# Side-chain recognition between a helical minibinder and a DUF1801 protein

The starting design is an 87-residue helical minibinder that lies against a mostly helical face of its target, a DUF1801 domain-containing protein from an unclassified Cellulomonas.

Target sequence: MAENVEEYLETFEPDVQGILQSVRLAIHRGVPGASEEIHEGVPAILLGDRCAFHFGGTAHDVRLSPVPHFDGPLEADVSRYRADDDAVCFLYTEDVPYELIQHLASAIGAQHLETQQPTV

Starting binder sequence: SREEHRAAFRDPRMRPLYEEAKAFLREEGFEEGLRRAERAQRRIAMQAVFILFRHLERGGGSPRGRELADALADLFLEVLEEAQRAR

Predicted structure:
Amino acid sequence: MAENVEEYLETFEPDVQGILQSVRLAIHRGVPGASEEIHEGVPAILLGDRCAFHFGGTAHDVRLSPVPHFDGPLEADVSRYRADDDAVCFLYTEDVPYELIQHLASAIGAQHLETQQPTV
Amino acid sequence: SREEHRAAFRDPRMRPLYEEAKAFLREEGFEEGLRRAERAQRRIAMQAVFILFRHLERGGGSPRGRELADALADLFLEVLEEAQRAR
């Protein structure tokens, strides 16, 4: 069982591993300062001690979950990638939209920070 | 895709920044993390990026470490998206 995200990614074929690493980069570009852990066998992106979302690979796609519904143009861009259970999916056989993933991660991170900030 | 990732990993723009990042991580005492990444990750540029992410994950962020991680991620994704557009 993988103990960290690097070991998790090593379990994939080299080409898929490359795609997952690029998704990972886009996520961290969108949420600078986030940390990573393995939660229940899947990489988790944490803000402080709280998990904001997970990402991982299947046989056919990379998935991020949960991705909340957004109010605005970001939702229009994301809608074609939505799947069941608040997941978004990107097929390995198609161009992965890394800039969109960066914006998606940034929006999720911003929502988590708004709910975490104490009133001064 | 696979071809774009191979091209991005090998882009000559990546090498100097990757080597700087590896040197930084050695100075900061992350030699064990670097050795582990080299065994597990086969691409030179990705190894440096993942070592820097581990550095950030542990909260060992110096301003220089964060700058290097950001520069590596920015450059790699730029090169990758250029390769995607050229198709």

All structures and binding outcomes described here are computed predictions, and none comes from an experiment.

On binder helix 1, R2 forms a salt bridge with target D15, and H5 hydrogen-bonds to target S22 and the backbone of target G18. Helix 4 lays M46 and F50 against target Q21, and F53 against target L25 and H28. Helix 5 pairs D74 with target R29, sets L77 and L80 against target Y98, and reaches a target loop through Q84. Substitutions are always in the binder and are made on the working design, meaning the best one so far.

## Q84Y

The Q84Y variant is predicted to bind less strongly than the starting design. The glutamine rests against target D95 and hydrogen-bonds to the backbone of target V96. With tyrosine, the binder cannot be placed reliably, perhaps because a rigid ring cannot reproduce the amide's bond.

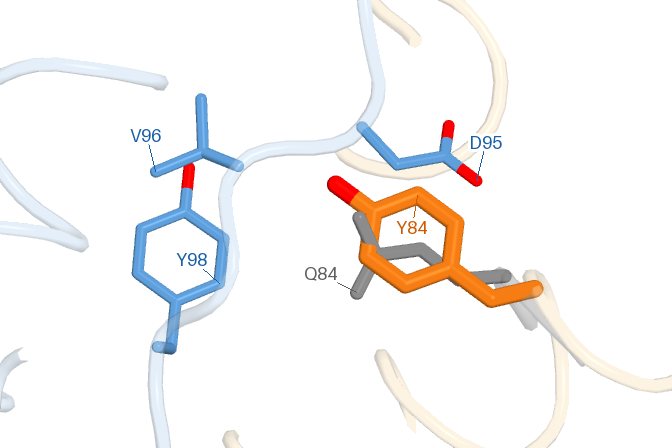
Q84Y, with the old side chain in gray, the new one in orange, and target D95, V96 and Y98 in blue. These views use one predicted model apiece and draw its polar contacts as dashes; some don't hold up in repeat predictions, and the text doesn't count them.

## R43H+E57R+E81R

With R43H+E57R+E81R, the binder's predicted hold on the target tightens. Both glutamates sit near like charges, E57 by target E36 and E81 by target E99. In a shifted pose, R57 meets target P32 and R81 forms a salt bridge with target E99, while position 43 still has no lasting contact. Relief of repulsion is a plausible cause, though no substitution is isolated. All three enter the working design.

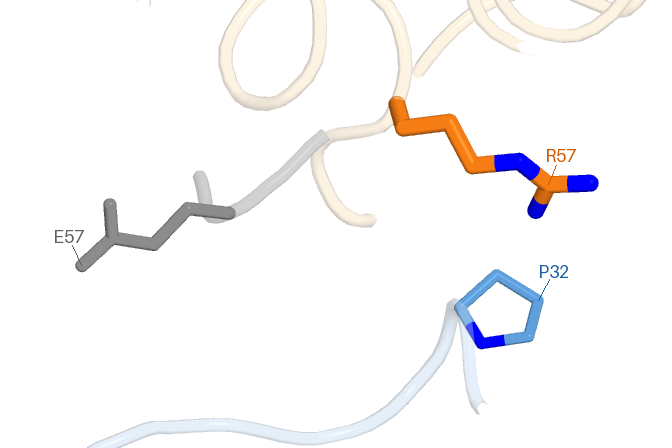
E57R beside target P32, with the old binder superimposed on the new pose.

## R2M+D74E+L77A

R2M+D74E+L77A is expected to make the binder much looser than the working design, and no dependable pose emerges. Methionine cannot form a salt bridge with target D15, glutamate lengthens the partner of target R29, and alanine removes most of a side chain covering target L25, A26 and Y98. Any of these could contribute.

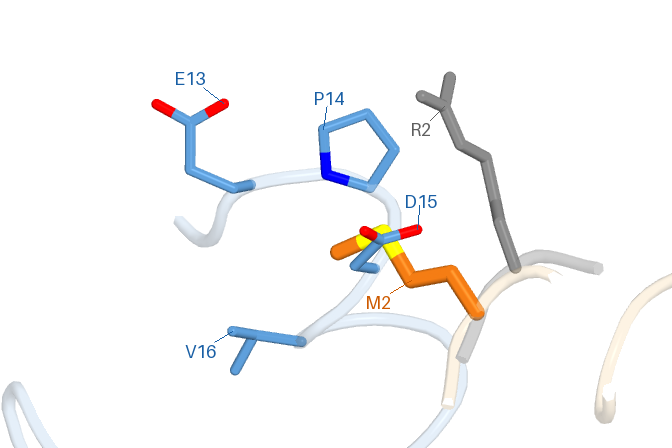
R2M near target P14 and D15, with the variant superimposed on the earlier pose.

## V49I+F50E+R81S

The complex bearing V49I+F50E+R81S is modelled as looser than that of the working design, where F50 now lies across target R24, L25 and H28. E50 forms a salt bridge with target R24 but leaves the other two, and S81 loses the bridge to target E99. Either residue at 49 only grazes target L25. The new ion pair apparently cannot repay the losses.

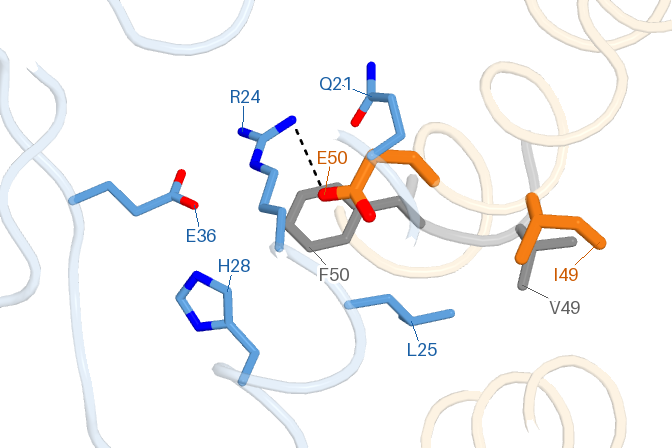
F50E and V49I with target Q21, R24, L25 and H28.

## F50Y

When F50Y is introduced into the working design, predicted binding is greatly weakened. The pose shifts, Y50 finds no stable partner, and binder F53 comes away from target L25. Only a hydroxyl has been added, which suggests that the site accommodates a polar group at the ring's tip poorly.

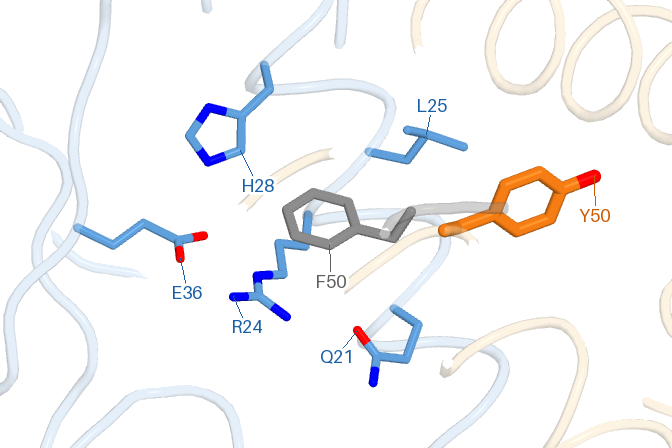
F50Y beside target R24, L25, H28 and E36.

## F50I

The F50I variant is expected to bind far less strongly. Isoleucine touches target Q21 instead of spanning target R24, L25 and H28. Hydrophobicity alone seems insufficient, since a short, branched side chain lacks a ring's reach and flat face.

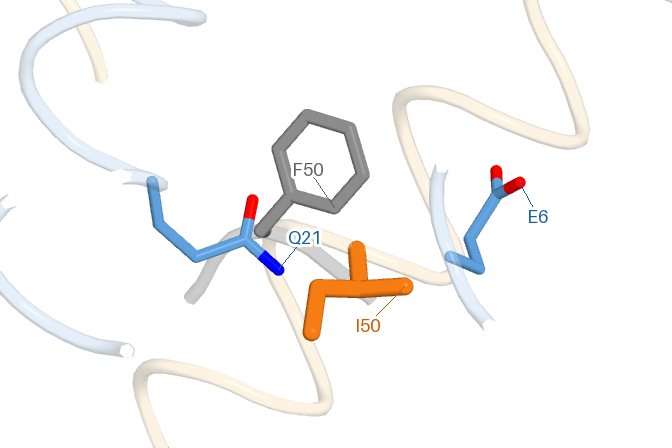
F50I near target E6 and Q21, with the old binder overlaid on the new pose.

## F50N+L80F

With F50N+L80F, the modelled hold loosens sharply, and the binder's placement becomes uncertain. Asparagine removes the ring that covers target R24, L25 and H28, while phenylalanine adds bulk where L80 meets target Y98. Lost packing, crowding or both may be responsible.

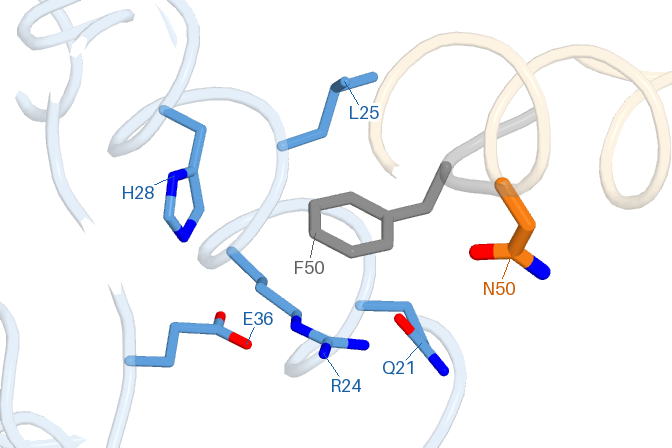
F50N near target R24, L25 and H28, with the variant overlaid on the earlier pose.

## M46I+R57T+D74E

M46I+R57T+D74E is predicted to yield a far looser binder. M46 lies along target Q21, S22 and L25, whereas I46 merely brushes the first. T57 loses target P32, and E74 still touches target R29 but forms no salt bridge. Conserving a charge need not conserve its pairing, although the three effects cannot be separated.

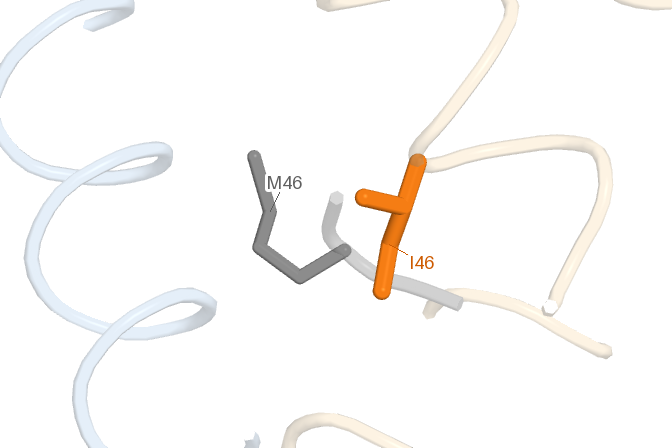
M46I, with the old binder overlaid on the new pose and no target residue near enough to draw.

## F50W

The complex bearing F50W is computed to be tighter than that of the working design. Tryptophan meets target R24, L25 and H28, as phenylalanine does, and its larger ring system plausibly covers them more fully. Arginine and histidine both offer flat groups that suit an aromatic face. The gain comes despite a lost salt bridge between binder R54 and target E36, and W50 is carried forward.

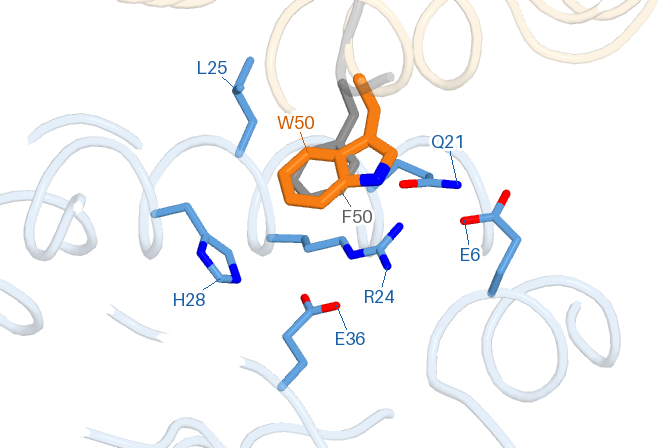
F50W against target R24, L25 and H28.

## Q84R

When Q84R is introduced, binding is expected to weaken greatly, and no reliable pose results. Arginine might seem a natural partner for target D95, but it removes the amide that bonds to the backbone of target V96. Together with Q84Y, this suggests that glutamine's size and bonding geometry matter more here than complementary charge.

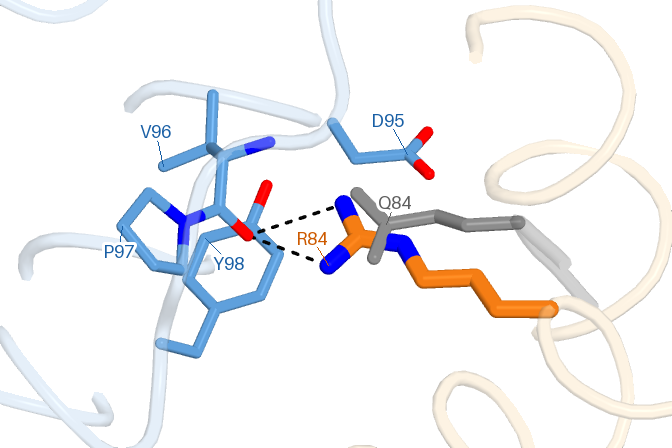
Q84R beside target D95, V96, P97 and Y98.

## W50Y+F53A+A73F

The W50Y+F53A+A73F variant is predicted to bind much less strongly. The binder adopts a different pose, with Y50 moving to target E6, E10 and Q21. A53 touches target R24 in place of target L25 and H28, and position 73 trades target L25 for target A26, R29 and Y98. The new ring on helix 5 apparently does not replace the aromatic packing lost from helix 4.

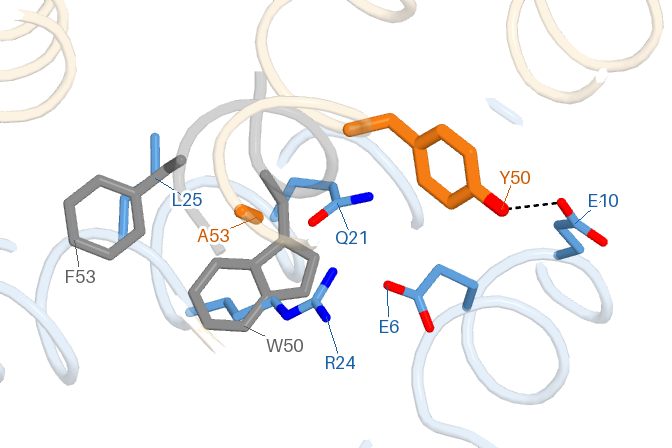
W50Y and F53A near target E6, E10, Q21 and R24, with the old binder overlaid on the new pose.

## I44Q+D74N+R81K

With I44Q+D74N+R81K, the predicted hold loosens. Position 44 exchanges packing against target P14 and Q17 for a hydrogen bond to the latter, and N74 reduces the salt bridge with target R29 to a hydrogen bond. K81 preserves the bridge to target E99, so the other two substitutions are the likelier causes.

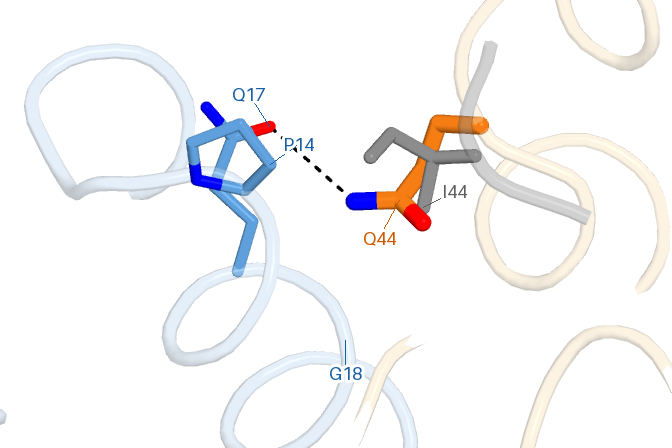
I44Q beside target P14, Q17 and G18.

## H5N+I44L

H5N+I44L is expected to make the binder much looser. N5 hydrogen-bonds to target S22 and Y98 but lacks histidine's bond to the backbone of target G18, while L44 leaves target P14 and Q17. The pose shifts, drawing binder M46 off target S22 and L25. Either original side chain may help set the binder's alignment.

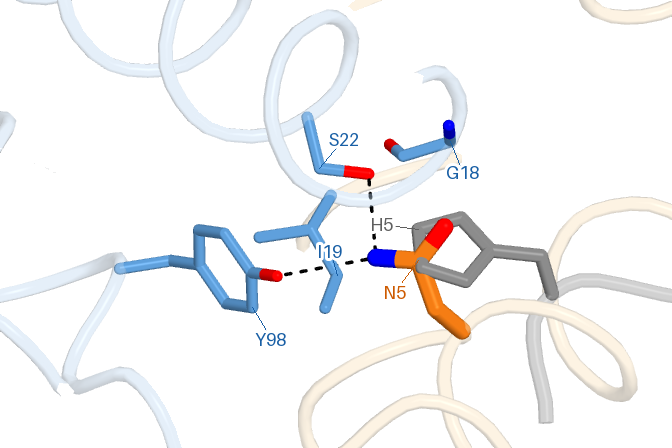
H5N among target G18, I19, S22 and Y98.

## R2Q+Q84T

The complex bearing R2Q+Q84T is predicted to be far looser, and its arrangement is unresolved. Q2 lacks the charge that pairs R2 with target D15, and T84 may be too short to reach the backbone of target V96. The share of each is unknown.

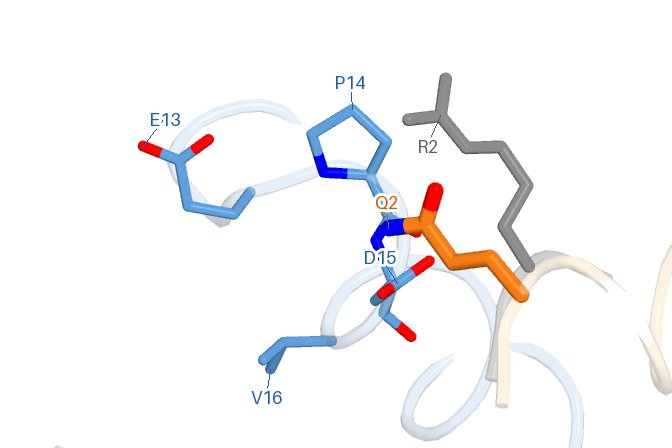
R2Q near target P14 and D15, with the variant overlaid on the earlier pose.

## L77T

When L77T is introduced, computed binding is weakened. Leucine fits against target L25, A26 and Y98, whereas threonine keeps only the last and adds a hydrogen bond to target S22. Filling this hydrophobic patch appears to be worth more than the polar contact.

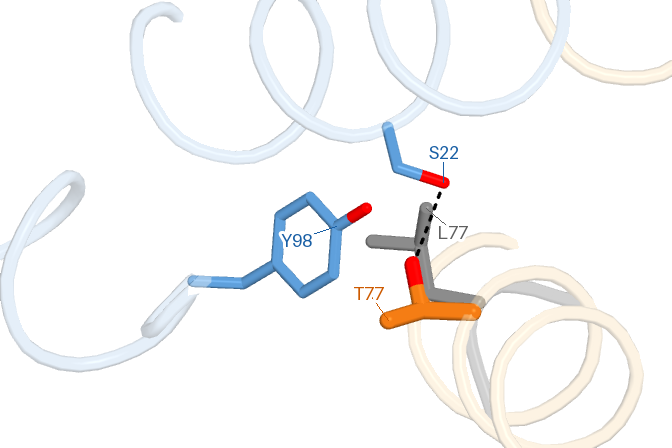
L77T near target S22 and Y98, with the old binder overlaid on the new pose.

## I44V+M46A

The I44V+M46A variant is predicted to bind more strongly. V44 retains target P14 and Q17, while A46 keeps target Q21 and exchanges target S22 and L25 for target G18. Binder H43 now reaches target P14 and F53 reaches target R29, although R57 leaves target P32. Smaller side chains may let the binder settle closer, particularly opposite a glycine. The pair joins the working design, with neither credited alone.

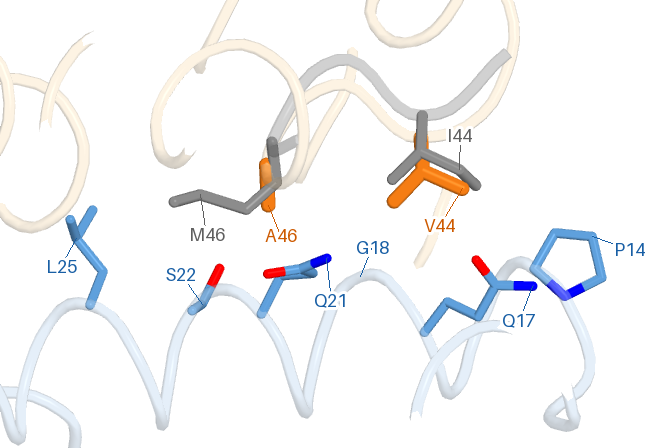
M46A and I44V facing target P14, Q17, G18 and Q21.

## W50S+F53M

With W50S+F53M, the expected hold loosens markedly. S50 hydrogen-bonds to target Q21 and R24 in place of tryptophan's broad packing. M53 keeps target L25 but loses target H28 and R29. Polar bonds and a flexible chain seem poor replacements for the two aromatic side chains.

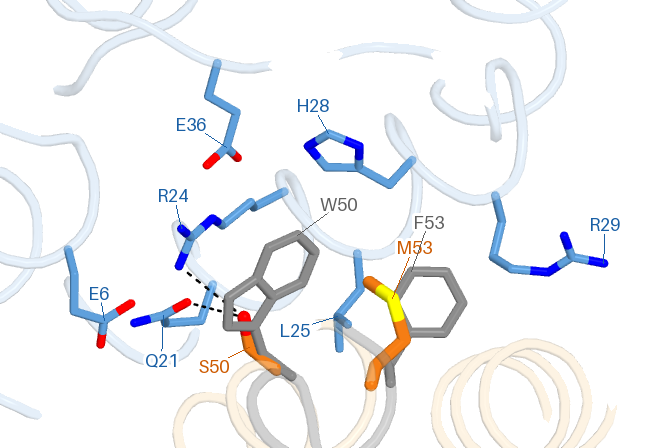
W50S and F53M with target Q21, R24, L25, H28 and R29.

## W50Y+D74Y

W50Y+D74Y is predicted to give a much looser binder than the working design. Y50 hydrogen-bonds to target R24 and E36 but no longer covers target H28, and Y74 only skims target R29, forfeiting the salt bridge. Both may contribute, and the result agrees with the earlier tyrosines at position 50.

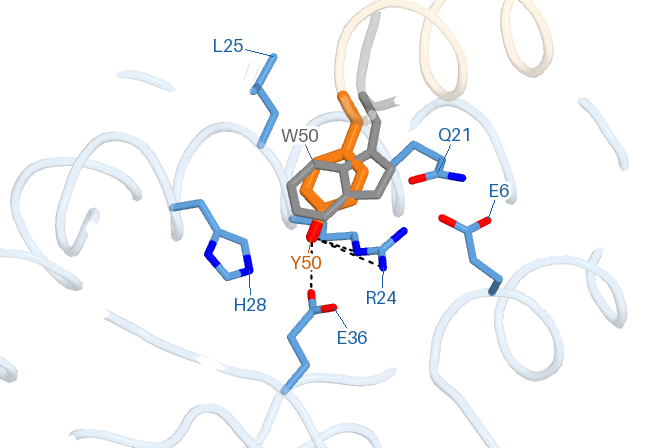
W50Y beside target R24, L25, H28 and E36.

## A46L+R87Y

The complex bearing A46L+R87Y is modelled as looser than that of the working design. L46 keeps target G18 but loses target Q21, and binder H43 and V44 lift off target P14, as if the added bulk props the surfaces apart. Y87 also gives up a salt bridge with target D95, so crowding need not be the whole explanation.

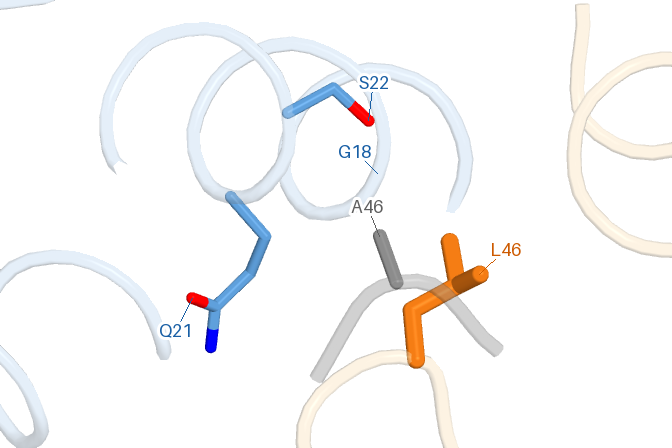
A46L facing target G18, Q21 and S22.

## The resulting design

The best design overall carries R43H+I44V+M46A+F50W+E57R+E81R and is predicted to bind far better than the starting design.

Its sequence: SREEHRAAFRDPRMRPLYEEAKAFLREEGFEEGLRRAERAQRHVAAQAVWILFRHLRRGGGSPRGRELADALADLFLEVLREAQRAR

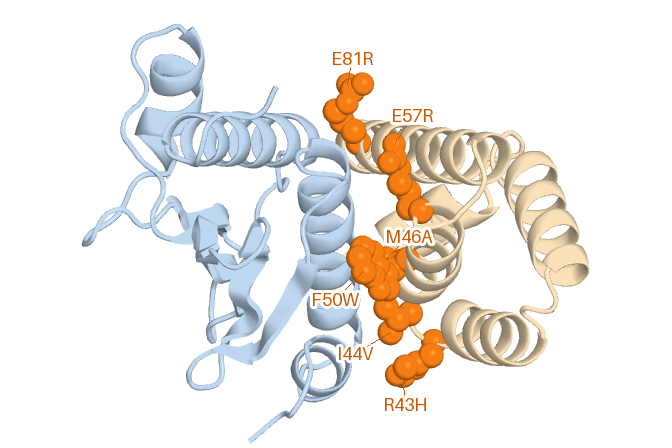
The whole final complex, with the target in pale blue, the binder in pale orange and the substituted side chains as orange spheres.

## What this target asks of a binder

The predictions favor a hydrophobic center around target L25, built from binder W50, F53 and L77. Position 50 prefers a broad aromatic face without a hydroxyl: tryptophan surpasses phenylalanine, while tyrosine and isoleucine fall far behind. Leucine outperforms threonine at 77. Phenylalanine appears preferable at 53, though it is only replaced alongside other residues.

Around this center, the favored designs keep specific polar partners: R2 for target D15, H5 for target G18 and S22, D74 for target R29, Q84 for the backbone of target V96, and R87 for target D95. Of these, only Q84 is tested alone. Combined substitutions also point to small nonpolar residues at 44 and 46 and away from acids at 57 and 81. Neither replacement arginine forms a salt bridge in the final complex, so removing repulsion may be what counts.

The predictions argue against adding bulk opposite target G18, disturbing the backbone hydrogen bonds, and trading central hydrophobic packing for new polar contacts.